The target was the antibiotic biosynthesis monooxygenase from Microbacteriaceae.

Target sequence: MTTEHLIVVAIATAQAGREAELKSRLEGVATASWDEPGVVSYAVHDLRDAPGSFMMVEVYASQKAFDAHLETPHVTALIADLGSLVEGELVVHQGVATDFSHGPKGVL

Starting minibinder sequence: MVEAELERVYREIERLVEESPRPSPNAAHALRQARIVMRKMPGDPEAHASFLRYMRRVLRRAR

A model of the two together, with the target as the first chain:
């Protein structure tokens, strides 16, 4: 594999009383993201130790694919509502696989 | 104006990120989100006001 997948881990915590709404919105973003050719996967998780917080594990074919994802209507609609839906700030980290010989269980 | 205030908060976060030897990835990502909001939603005061509340939290954390 000569092109590195970009992994994004994001955690969003709902404003009090907006937990179901944030979850539904994130699931809507995931569903729409599956139609993007550059999205390898987009998965929404409940955060087990913090009810009302959600963890997204996202895999993009490239940096350009992630750049394009951020410009989509489904993402920009969510971004515009962050102040009312999310408590605190989004936690966002981006990573690529380390350069050792990954086996099939080490590849996202 | 909400747009002018969003721009002011954006510039302050940008300055803090640029001056930091280890800038917060959350702050850097928020700057990117702000550029998208300002470019794709010009003249939408509700979107700007909602996002400004978020950006103020980012700024508070970055200080």
């Amino acid at each position: 594999m000569t092109t590195e997948h970009l992994i994004v881990v994001a955690i969003a915590t709902a404003q009090a009383g907006r937990e179901a709404e944030l979850k539904s919105r994130l699931e809507g973003v995931a569903t729409a993201s599956w139609d993007e050719p550059g999205v390898v996967s987009y998965a929404v998780h409940d955060l087990r130790d913090a009810p009302g917080s959600f963890m997204m594990v996202e895999v993009y074919a490239s940096q350009k694919a992630f750049d394009a994802h951020l410009e989509t209507p489904h993402v920009t609609a969510l971004i515009a509502d962050l102040g009312s839906l999310v408590e605190g700030e989004l936690v966002v980290h981006q990573g690529v696989a380390t350069d050792f010989s990954h086996g099939p269980k080490g590849v996202l | 104006m909400v747009e002018a205030e969003l721009e002011r908060v954006y510039r302050e976060i940008e300055r803090l990120v640029e001056e930091s030897p280890r800038p917060s990835p959350n702050a850097a990502h928020a700057l990117r989100q702000a550029r998208i909001v300002m470019r794709k939603m010009p003249g939408d005061p509700e979107a700007h006001a909602s996002f400004l509340r978020y950006m103020r939290r980012v700024l508070r954390r970055a200080r």

Every structure and binding outcome here was predicted by computation, and none was measured.

The first candidate, p.Ala47Trp, was predicted to bind more weakly than the starting design. Ala47, in the binder's third helix, had only grazed target Ala80. The tryptophan lay against Ala80 and Asp81, but binder Ile36 and Met41 both lost touch with target Thr76. The large ring may have gained its contacts at the expense of the neighboring fit. The starting design remained the incumbent.

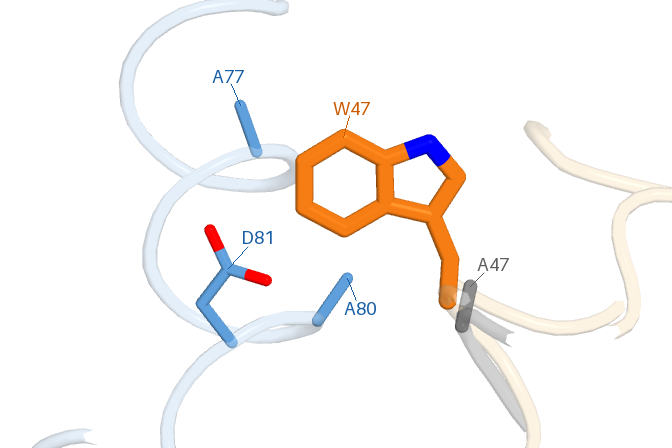
The p.Ala47Trp site near target Ala77, Ala80 and Asp81, with the old side chain gray, the new one orange and target residues blue. Only one of the repeated predictions is pictured each time, with dashes for its possible hydrogen bonds; only those that persist from model to model count as bonds in the text.

Our model estimated that p.Ile36Tyr + p.Arg39Asp + p.Phe51Thr greatly diminished binding. In the incumbent's second helix, Ile36 had rested on target Leu70, Glu71 and Thr76, and Arg39 had formed a salt bridge with Glu71. Phe51, in the third helix, had covered target Ile79. The candidate could not be placed reliably, but putting an acid opposite Glu71 and shrinking a hydrophobic side chain were both plausible liabilities.

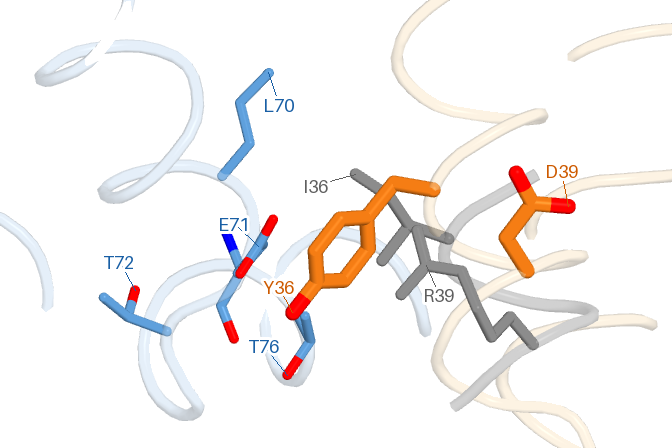
Binder p.Ile36Tyr + p.Arg39Asp beside target Leu70, Glu71, Thr72 and Thr76.

The p.Ser50Asn candidate bound the target better, according to the prediction. From the third helix, Ser50 had hydrogen-bonded to the backbone of target Ala80. Asparagine instead lay against Asp81 and Gly83 and hydrogen-bonded to the backbone of Gly83 and Ser84, as well as to the Ser84 side chain. Its greater reach apparently suited the end of this target helix, where backbone groups were accessible. This candidate became the incumbent.

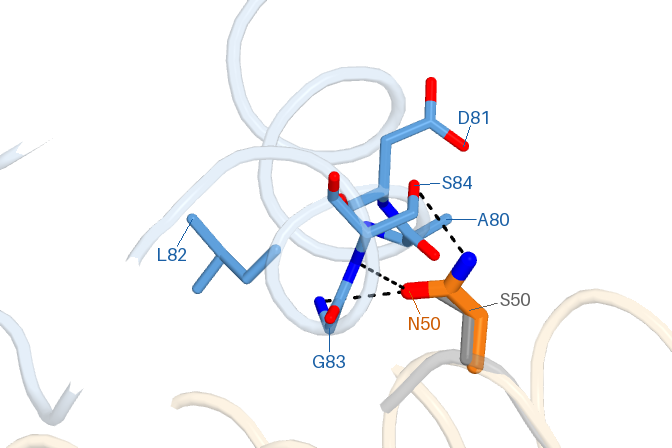
Binder p.Ser50Asn beside the target stretch from Ala80 to Ser84.

For p.Tyr54Trp + p.Val58Arg + p.Arg61His against the incumbent, the prediction was much weaker binding. All three positions lay in the third helix, facing the target loop around Glu89. Binder Tyr54 had contacted Leu82 and Glu89 and hydrogen-bonded to the Leu90 backbone, while Arg61 had leaned on Glu89 and Val58 had just brushed it. No dependable complex emerged. Losing the tyrosine hydroxyl or crowding the loop could have been responsible.

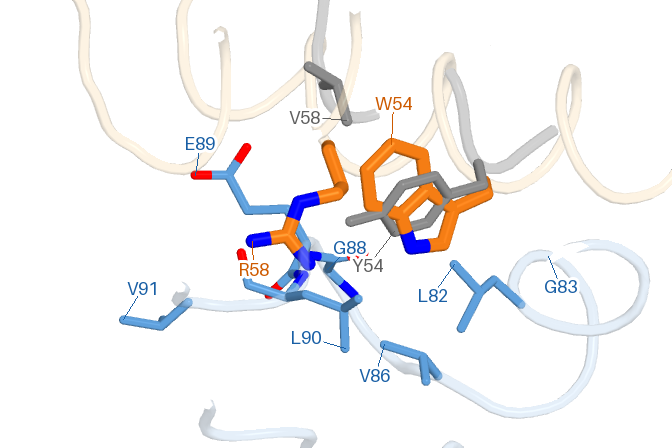
Binder p.Tyr54Trp + p.Val58Arg, overlaid on the earlier pose, near target Leu82, Glu89 and Leu90.

Our model estimated that p.Ala62Leu boosted binding. Neither alanine nor leucine at this position, near the end of the third helix, touched the target consistently. The one new contact appeared elsewhere, between binder Ile36 and target Ile79. Leucine may have settled the binder's own helices, although the contacts did not establish a cause. The mutation joined Asn50 in the incumbent.

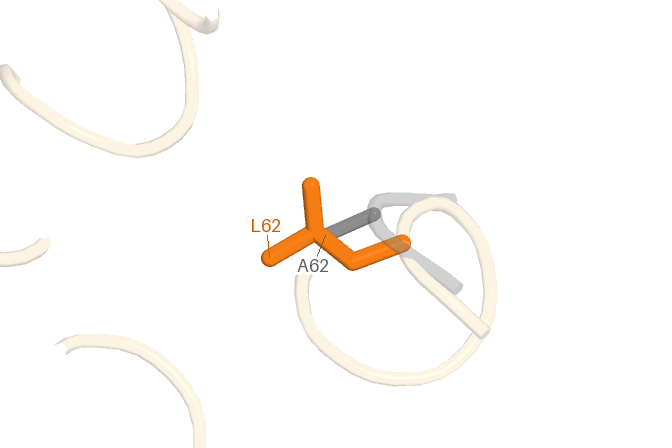
Binder p.Ala62Leu, with no target residue near enough to be drawn.

The p.Asn26Asp + p.Asn50Ser + p.Val58Ile candidate was expected to bind far worse. Asn26, early in the second helix, had hydrogen-bonded to the backbone of target Leu90 and Val92. Aspartate lacked its side-chain hydrogen-bond donor and brought negative charge near target Glu89. The candidate also gave up Asn50 and enlarged the residue beside Glu89. Its binding position was unresolved, and since the starting design had docked with Ser50, that reversion alone seemed an insufficient explanation.

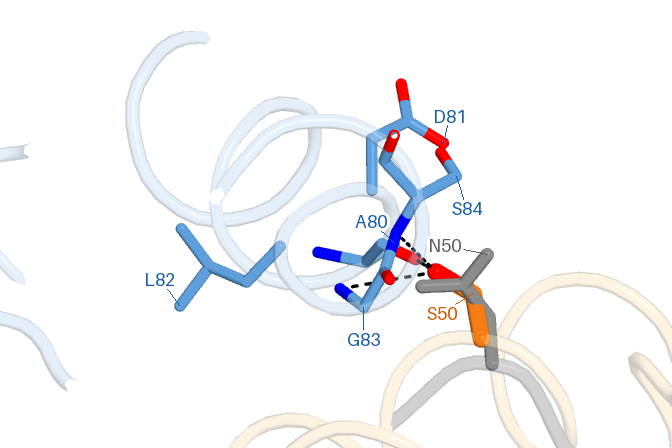
Binder p.Asn50Ser beside target residues Ala80 through Ser84.

Next, p.Pro25Val + p.Ile36Asn + p.Lys40Tyr met the incumbent and was predicted to bind much more weakly. Valine, like proline, only skimmed target Val92. Farther along the second helix, Asn36 traded isoleucine's packing on target Leu70, Thr76 and Ile79 for a hydrogen bond to the Leu70 backbone. Tyr40 hydrogen-bonded to target Glu71 but could not reproduce lysine's salt bridge. The new polar contacts probably did not repay the lost hydrophobic cover and charge pairing.

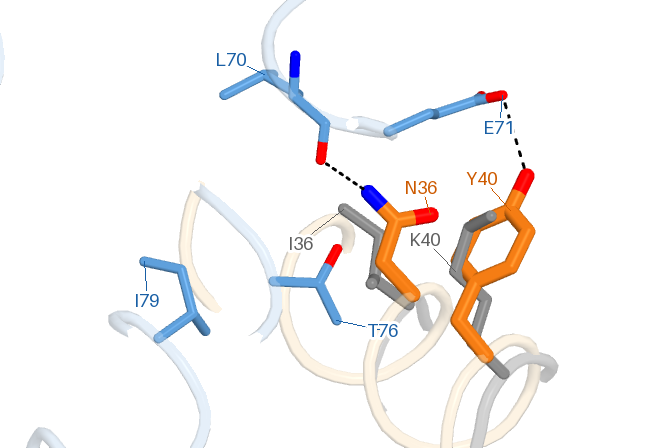
Binder p.Ile36Asn + p.Lys40Tyr with target Leu70, Glu71, Thr76 and Ile79.

Our model estimated that p.Asn26Ser + p.Gln33Leu + p.Asn50Ile left binding about unchanged. Ser26 preserved the hydrogen bonds to the backbone of target Leu90 and Val92, and Leu33 sat on target Ile79 as glutamine had. Ile50 lost asparagine's hydrogen bonds but still lay against target Asp81 and Gly83. Packing may therefore have mattered at position 50, though gains and losses could also have canceled. The incumbent was retained.

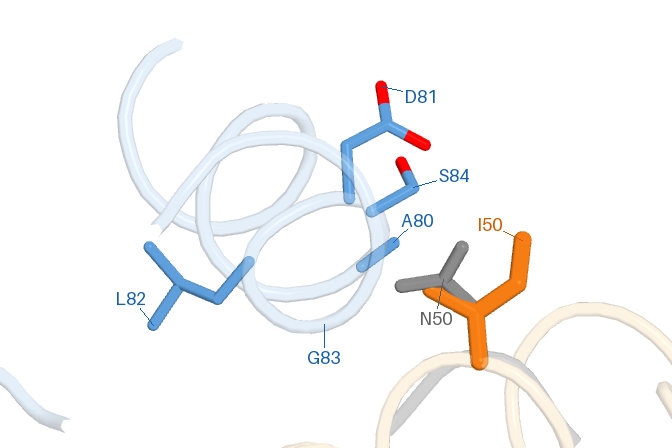
Binder p.Asn50Ile next to target Ala80, Asp81, Leu82, Gly83 and Ser84.

The p.Pro25Glu + p.Lys40Val + p.Arg61Glu candidate bound far worse in the prediction. Binder Pro25 had contributed little contact, but Lys40 and Arg61 had formed salt bridges with target Glu71 and Glu89, respectively. The model found no convincing arrangement for this candidate. Removing both positive charges and adding two negative ones probably made it a poor match for an acidic surface.

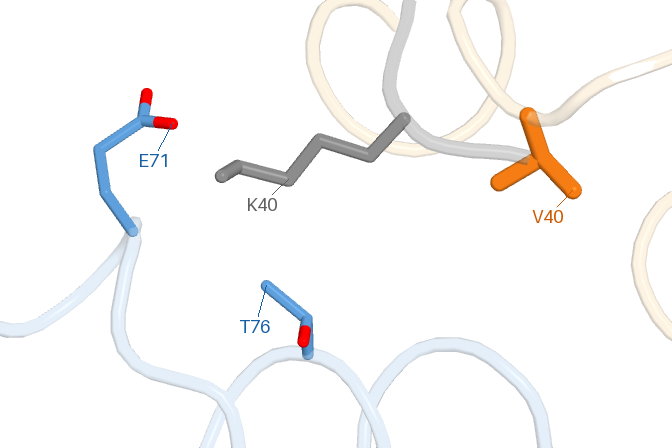
Binder p.Lys40Val, superimposed on the earlier pose, with target Glu71 and Thr76.

Set against the incumbent, p.His29Phe gave much weaker predicted binding. In the second helix, phenylalanine touched the same target residues as histidine: Phe66, Leu70 and Val92. Nearby, binder Asn26 lost its hydrogen bond to target Leu90, and Ile36 shifted from target Thr76 and Ile79 toward Glu71. The slightly larger, nonpolar ring may have seated the helix differently, but these modest changes did not fully explain so large a drop.

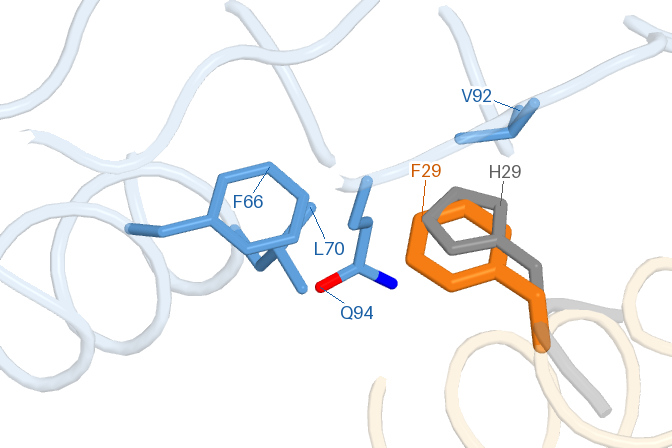
Binder p.His29Phe among target Phe66, Leu70, Val92 and Gln94.

Our model estimated that p.Asn26Phe + p.Arg32Phe + p.Asn50Leu sharply reduced binding. The mutations removed the side chains that had hydrogen-bonded to target Leu90 and Val92, formed a salt bridge with Asp67, and hydrogen-bonded to Gly83 and Ser84, respectively. No trustworthy placement was obtained. Because a hydrophobic residue at position 50 had been tolerated earlier, suspicion fell more on the two phenylalanines.

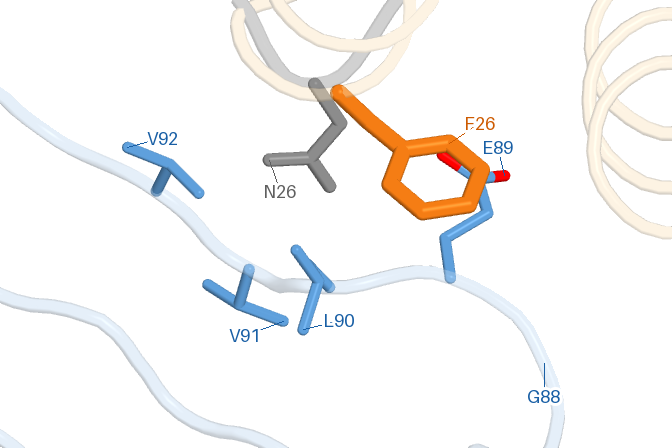
Binder p.Asn26Phe, laid onto the earlier pose, beside target residues Gly88 through Val92.

The p.Asn26Phe + p.Arg32Tyr + p.Gln33Phe candidate was computed to bind the target far worse. Phe26 rested on target Val91 without asparagine's backbone hydrogen bonds, and Tyr32 lay on target Leu70 in place of arginine's salt bridge to Asp67. Phe33 extended its contacts from target Ile79 to Leu82 and Leu90. The added aromatic surface apparently could not replace the polar anchors of the second helix.

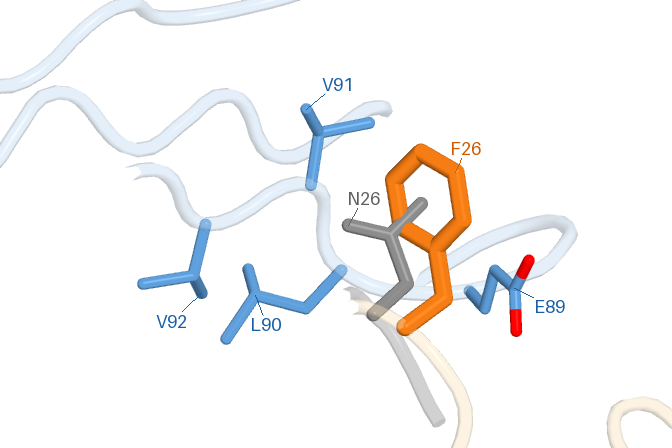
Binder p.Asn26Phe with target Glu89, Leu90, Val91 and Val92.

Compared with the incumbent, p.Asn26Arg + p.Arg53Ile + p.Arg61Asn was predicted to bind more weakly. Arg26 lay along target Glu89 and Val91 but made no backbone hydrogen bonds. In the third helix, Ile53 pressed on target Gly83, which arginine had hardly reached, and Asn61 replaced the salt bridge to Glu89 with a hydrogen bond. The losses at positions 26 and 61 may have outweighed the extra packing.

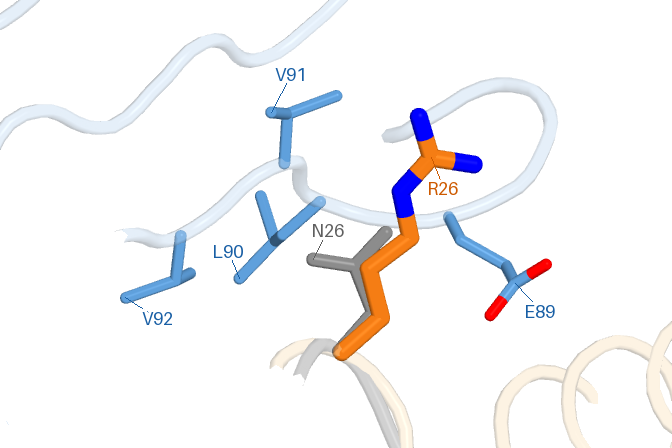
Binder p.Asn26Arg beside the target segment from Glu89 to Val92.

Our model estimated that p.Gln33Leu + p.Val37Phe + p.Met41Tyr strengthened binding. Leu33 kept the contact with target Ile79. One helical turn later, Phe37 covered Ile79 and Ala80, where valine had scarcely reached Ile79. In the following loop, Tyr41 kept methionine's packing on target Thr76 and Ala80 and added a hydrogen bond to the Thr76 backbone. Binder Tyr54 also gained contact with target Leu90, and Arg57 a hydrogen bond to the Leu82 backbone, although Asn26 and Ile36 lost some contacts. Fuller coverage of a hydrophobic patch was a plausible explanation, but no single mutation could be credited. All three entered the incumbent.

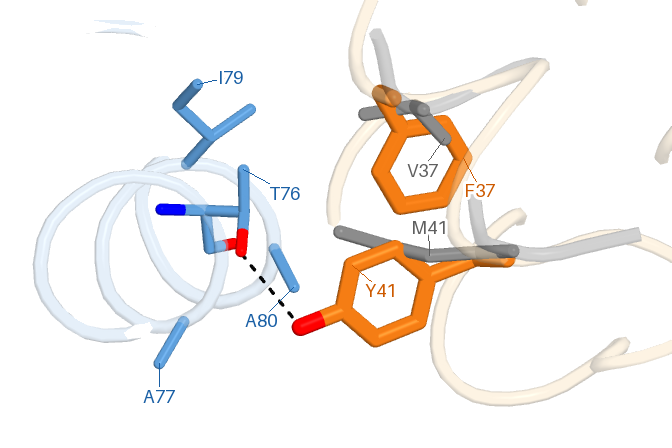
Binder p.Met41Tyr + p.Val37Phe with target Thr76, Ala77, Ile79 and Ala80.

The p.Val58Phe candidate was expected to bind far worse. Phenylalanine pressed against target Glu89, which valine had only brushed. Meanwhile binder Asn26 lost its packing on Glu89, and Tyr54 and Arg57 lost their newly gained contacts with target Leu90 and Leu82. A bulky ring beside this acidic loop residue seemed to disturb the surrounding interactions.

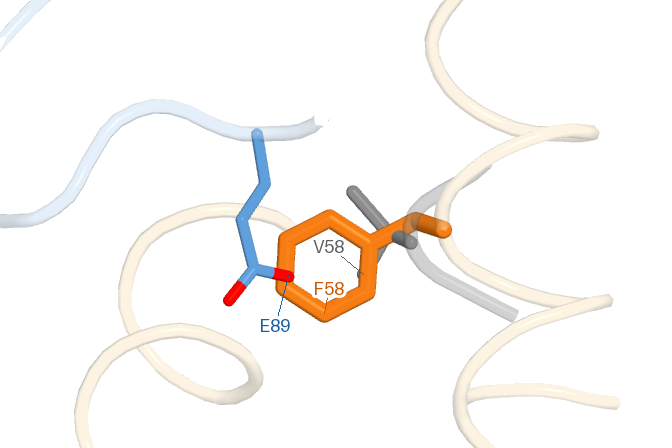
Binder p.Val58Phe next to target Glu89.

Then came p.Pro25Tyr, with weaker predicted binding than the incumbent. At the start of the second helix, proline had made only glancing contact with target Val92 and His93. Tyrosine lay on Val92 and hydrogen-bonded to target Gln94, but its neighbor Asn26 lost contact with target Glu89 and Val91. Reaching farther along the target strand may have displaced a more useful residue.

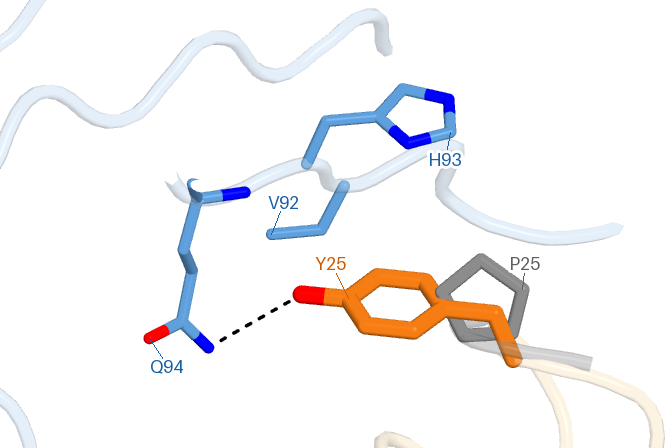
Binder p.Pro25Tyr near target Val92, His93 and Gln94.

Our model estimated that p.Asn26Ala + p.Arg53Tyr + p.Arg61Asn diminished binding. Ala26 still touched target Glu89, but asparagine's hydrogen bonds to that residue and the Val92 backbone were gone. Tyr53 settled against target Gly83, while Asn61 again exchanged a salt bridge with Glu89 for a hydrogen bond. The result resembled the earlier change to these three positions, suggesting that packing at 53 was inadequate compensation.

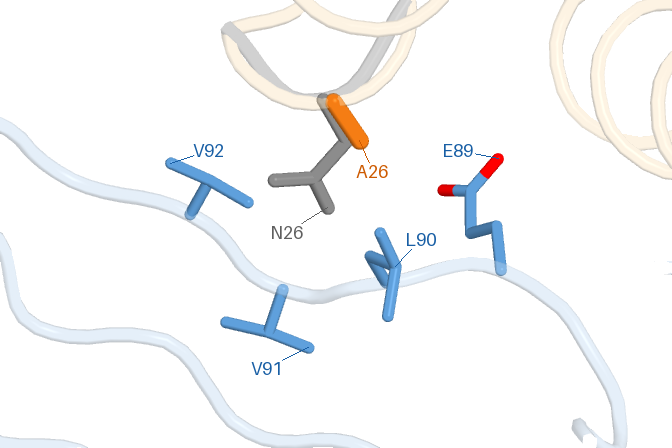
Binder p.Asn26Ala facing target Glu89, Leu90, Val91 and Val92.

The p.Met1Ser + p.Glu19Ala + p.His48Tyr candidate bound about equally well, by prediction. These positions, at the binder's N-terminus and in its first and third helices, had no sustained contact with the target before or after mutation. That was consistent with the unchanged outcome, and the incumbent stayed.

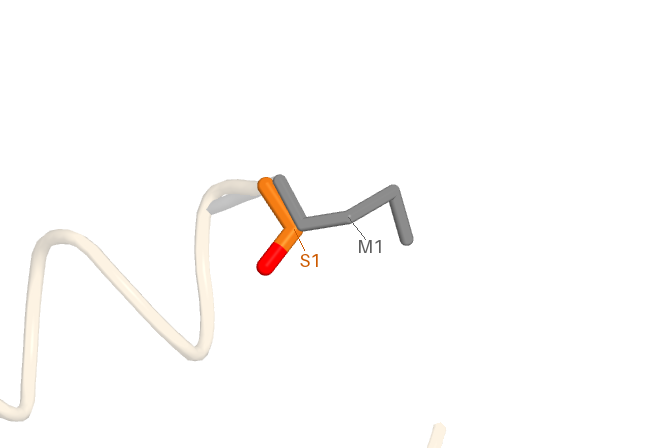
Binder p.Met1Ser, with no target residue within drawing distance.

Measured only against the incumbent's prediction, p.Asn50Ala was expected to bind more weakly. Alanine merely grazed target Ala80 and Gly83, giving up the packing on Asp81 and the hydrogen bonds to Gly83 and Ser84. Binder Tyr54 and Arg57 also lost contacts with target Leu90 and Leu82. Together with the serine and isoleucine results, this suggested that position 50 needed enough length to rest against the end of the target helix.

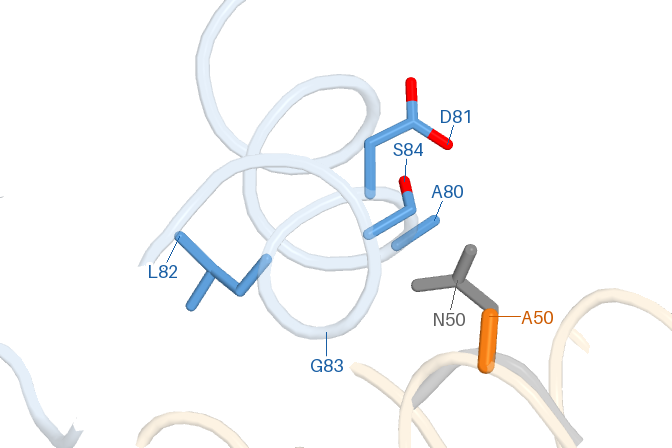
Binder p.Asn50Ala alongside target residues Ala80 through Ser84.

The best design overall thus carried p.Gln33Leu + p.Val37Phe + p.Met41Tyr + p.Ser50Asn + p.Ala62Leu. It was predicted to bind far better than the starting design, with a confidently modeled interface.

Final sequence: MVEAELERVYREIERLVEESPRPSPNAAHALRLARIFMRKYPGDPEAHANFLRYMRRVLRRLR

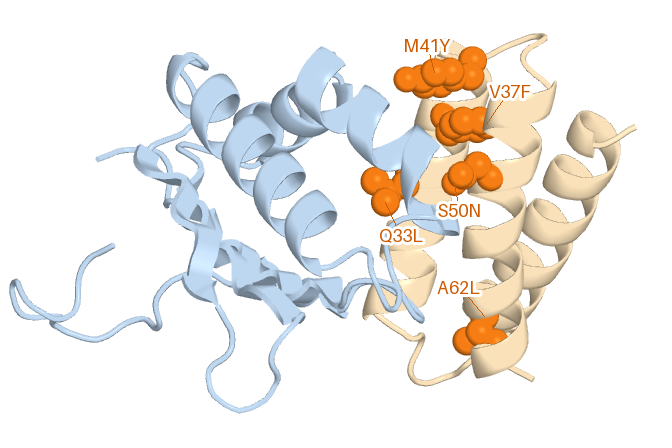
The whole final complex, with the target pale blue, the binder pale orange and side chains that differ from the start shown as orange spheres.

The predictions favored a hydrophobic center bordered by polar anchors. Binder Leu33, Phe37, Tyr41 and Phe51 together covered target Thr76, Ile79 and Ala80, with Ile36 against Leu70. Positive side chains matched the target's acids: Arg32 with Asp67, Arg39 and Lys40 with Glu71, and Arg61 with Glu89. Exposed target backbone from Leu82 to Val92 took hydrogen bonds from binder Asn26, Asn50, Tyr54 and Arg57. Position 26 appeared to suit a small, neutral hydrogen-bond donor, asparagine or serine, and position 50 preferred asparagine to the shorter serine or alanine. Histidine was favored over phenylalanine at 29, and leucine over alanine at 62, away from the interface.

The predictions argued against large aromatic rings at binder positions 25, 47 and 58, each of which gained local contact while neighbors lost theirs. They also disfavored removing the salt bridges, placing acids opposite target Glu71 or Glu89, and putting bulky residues at 26, although those lessons came from combined mutations and were less certain.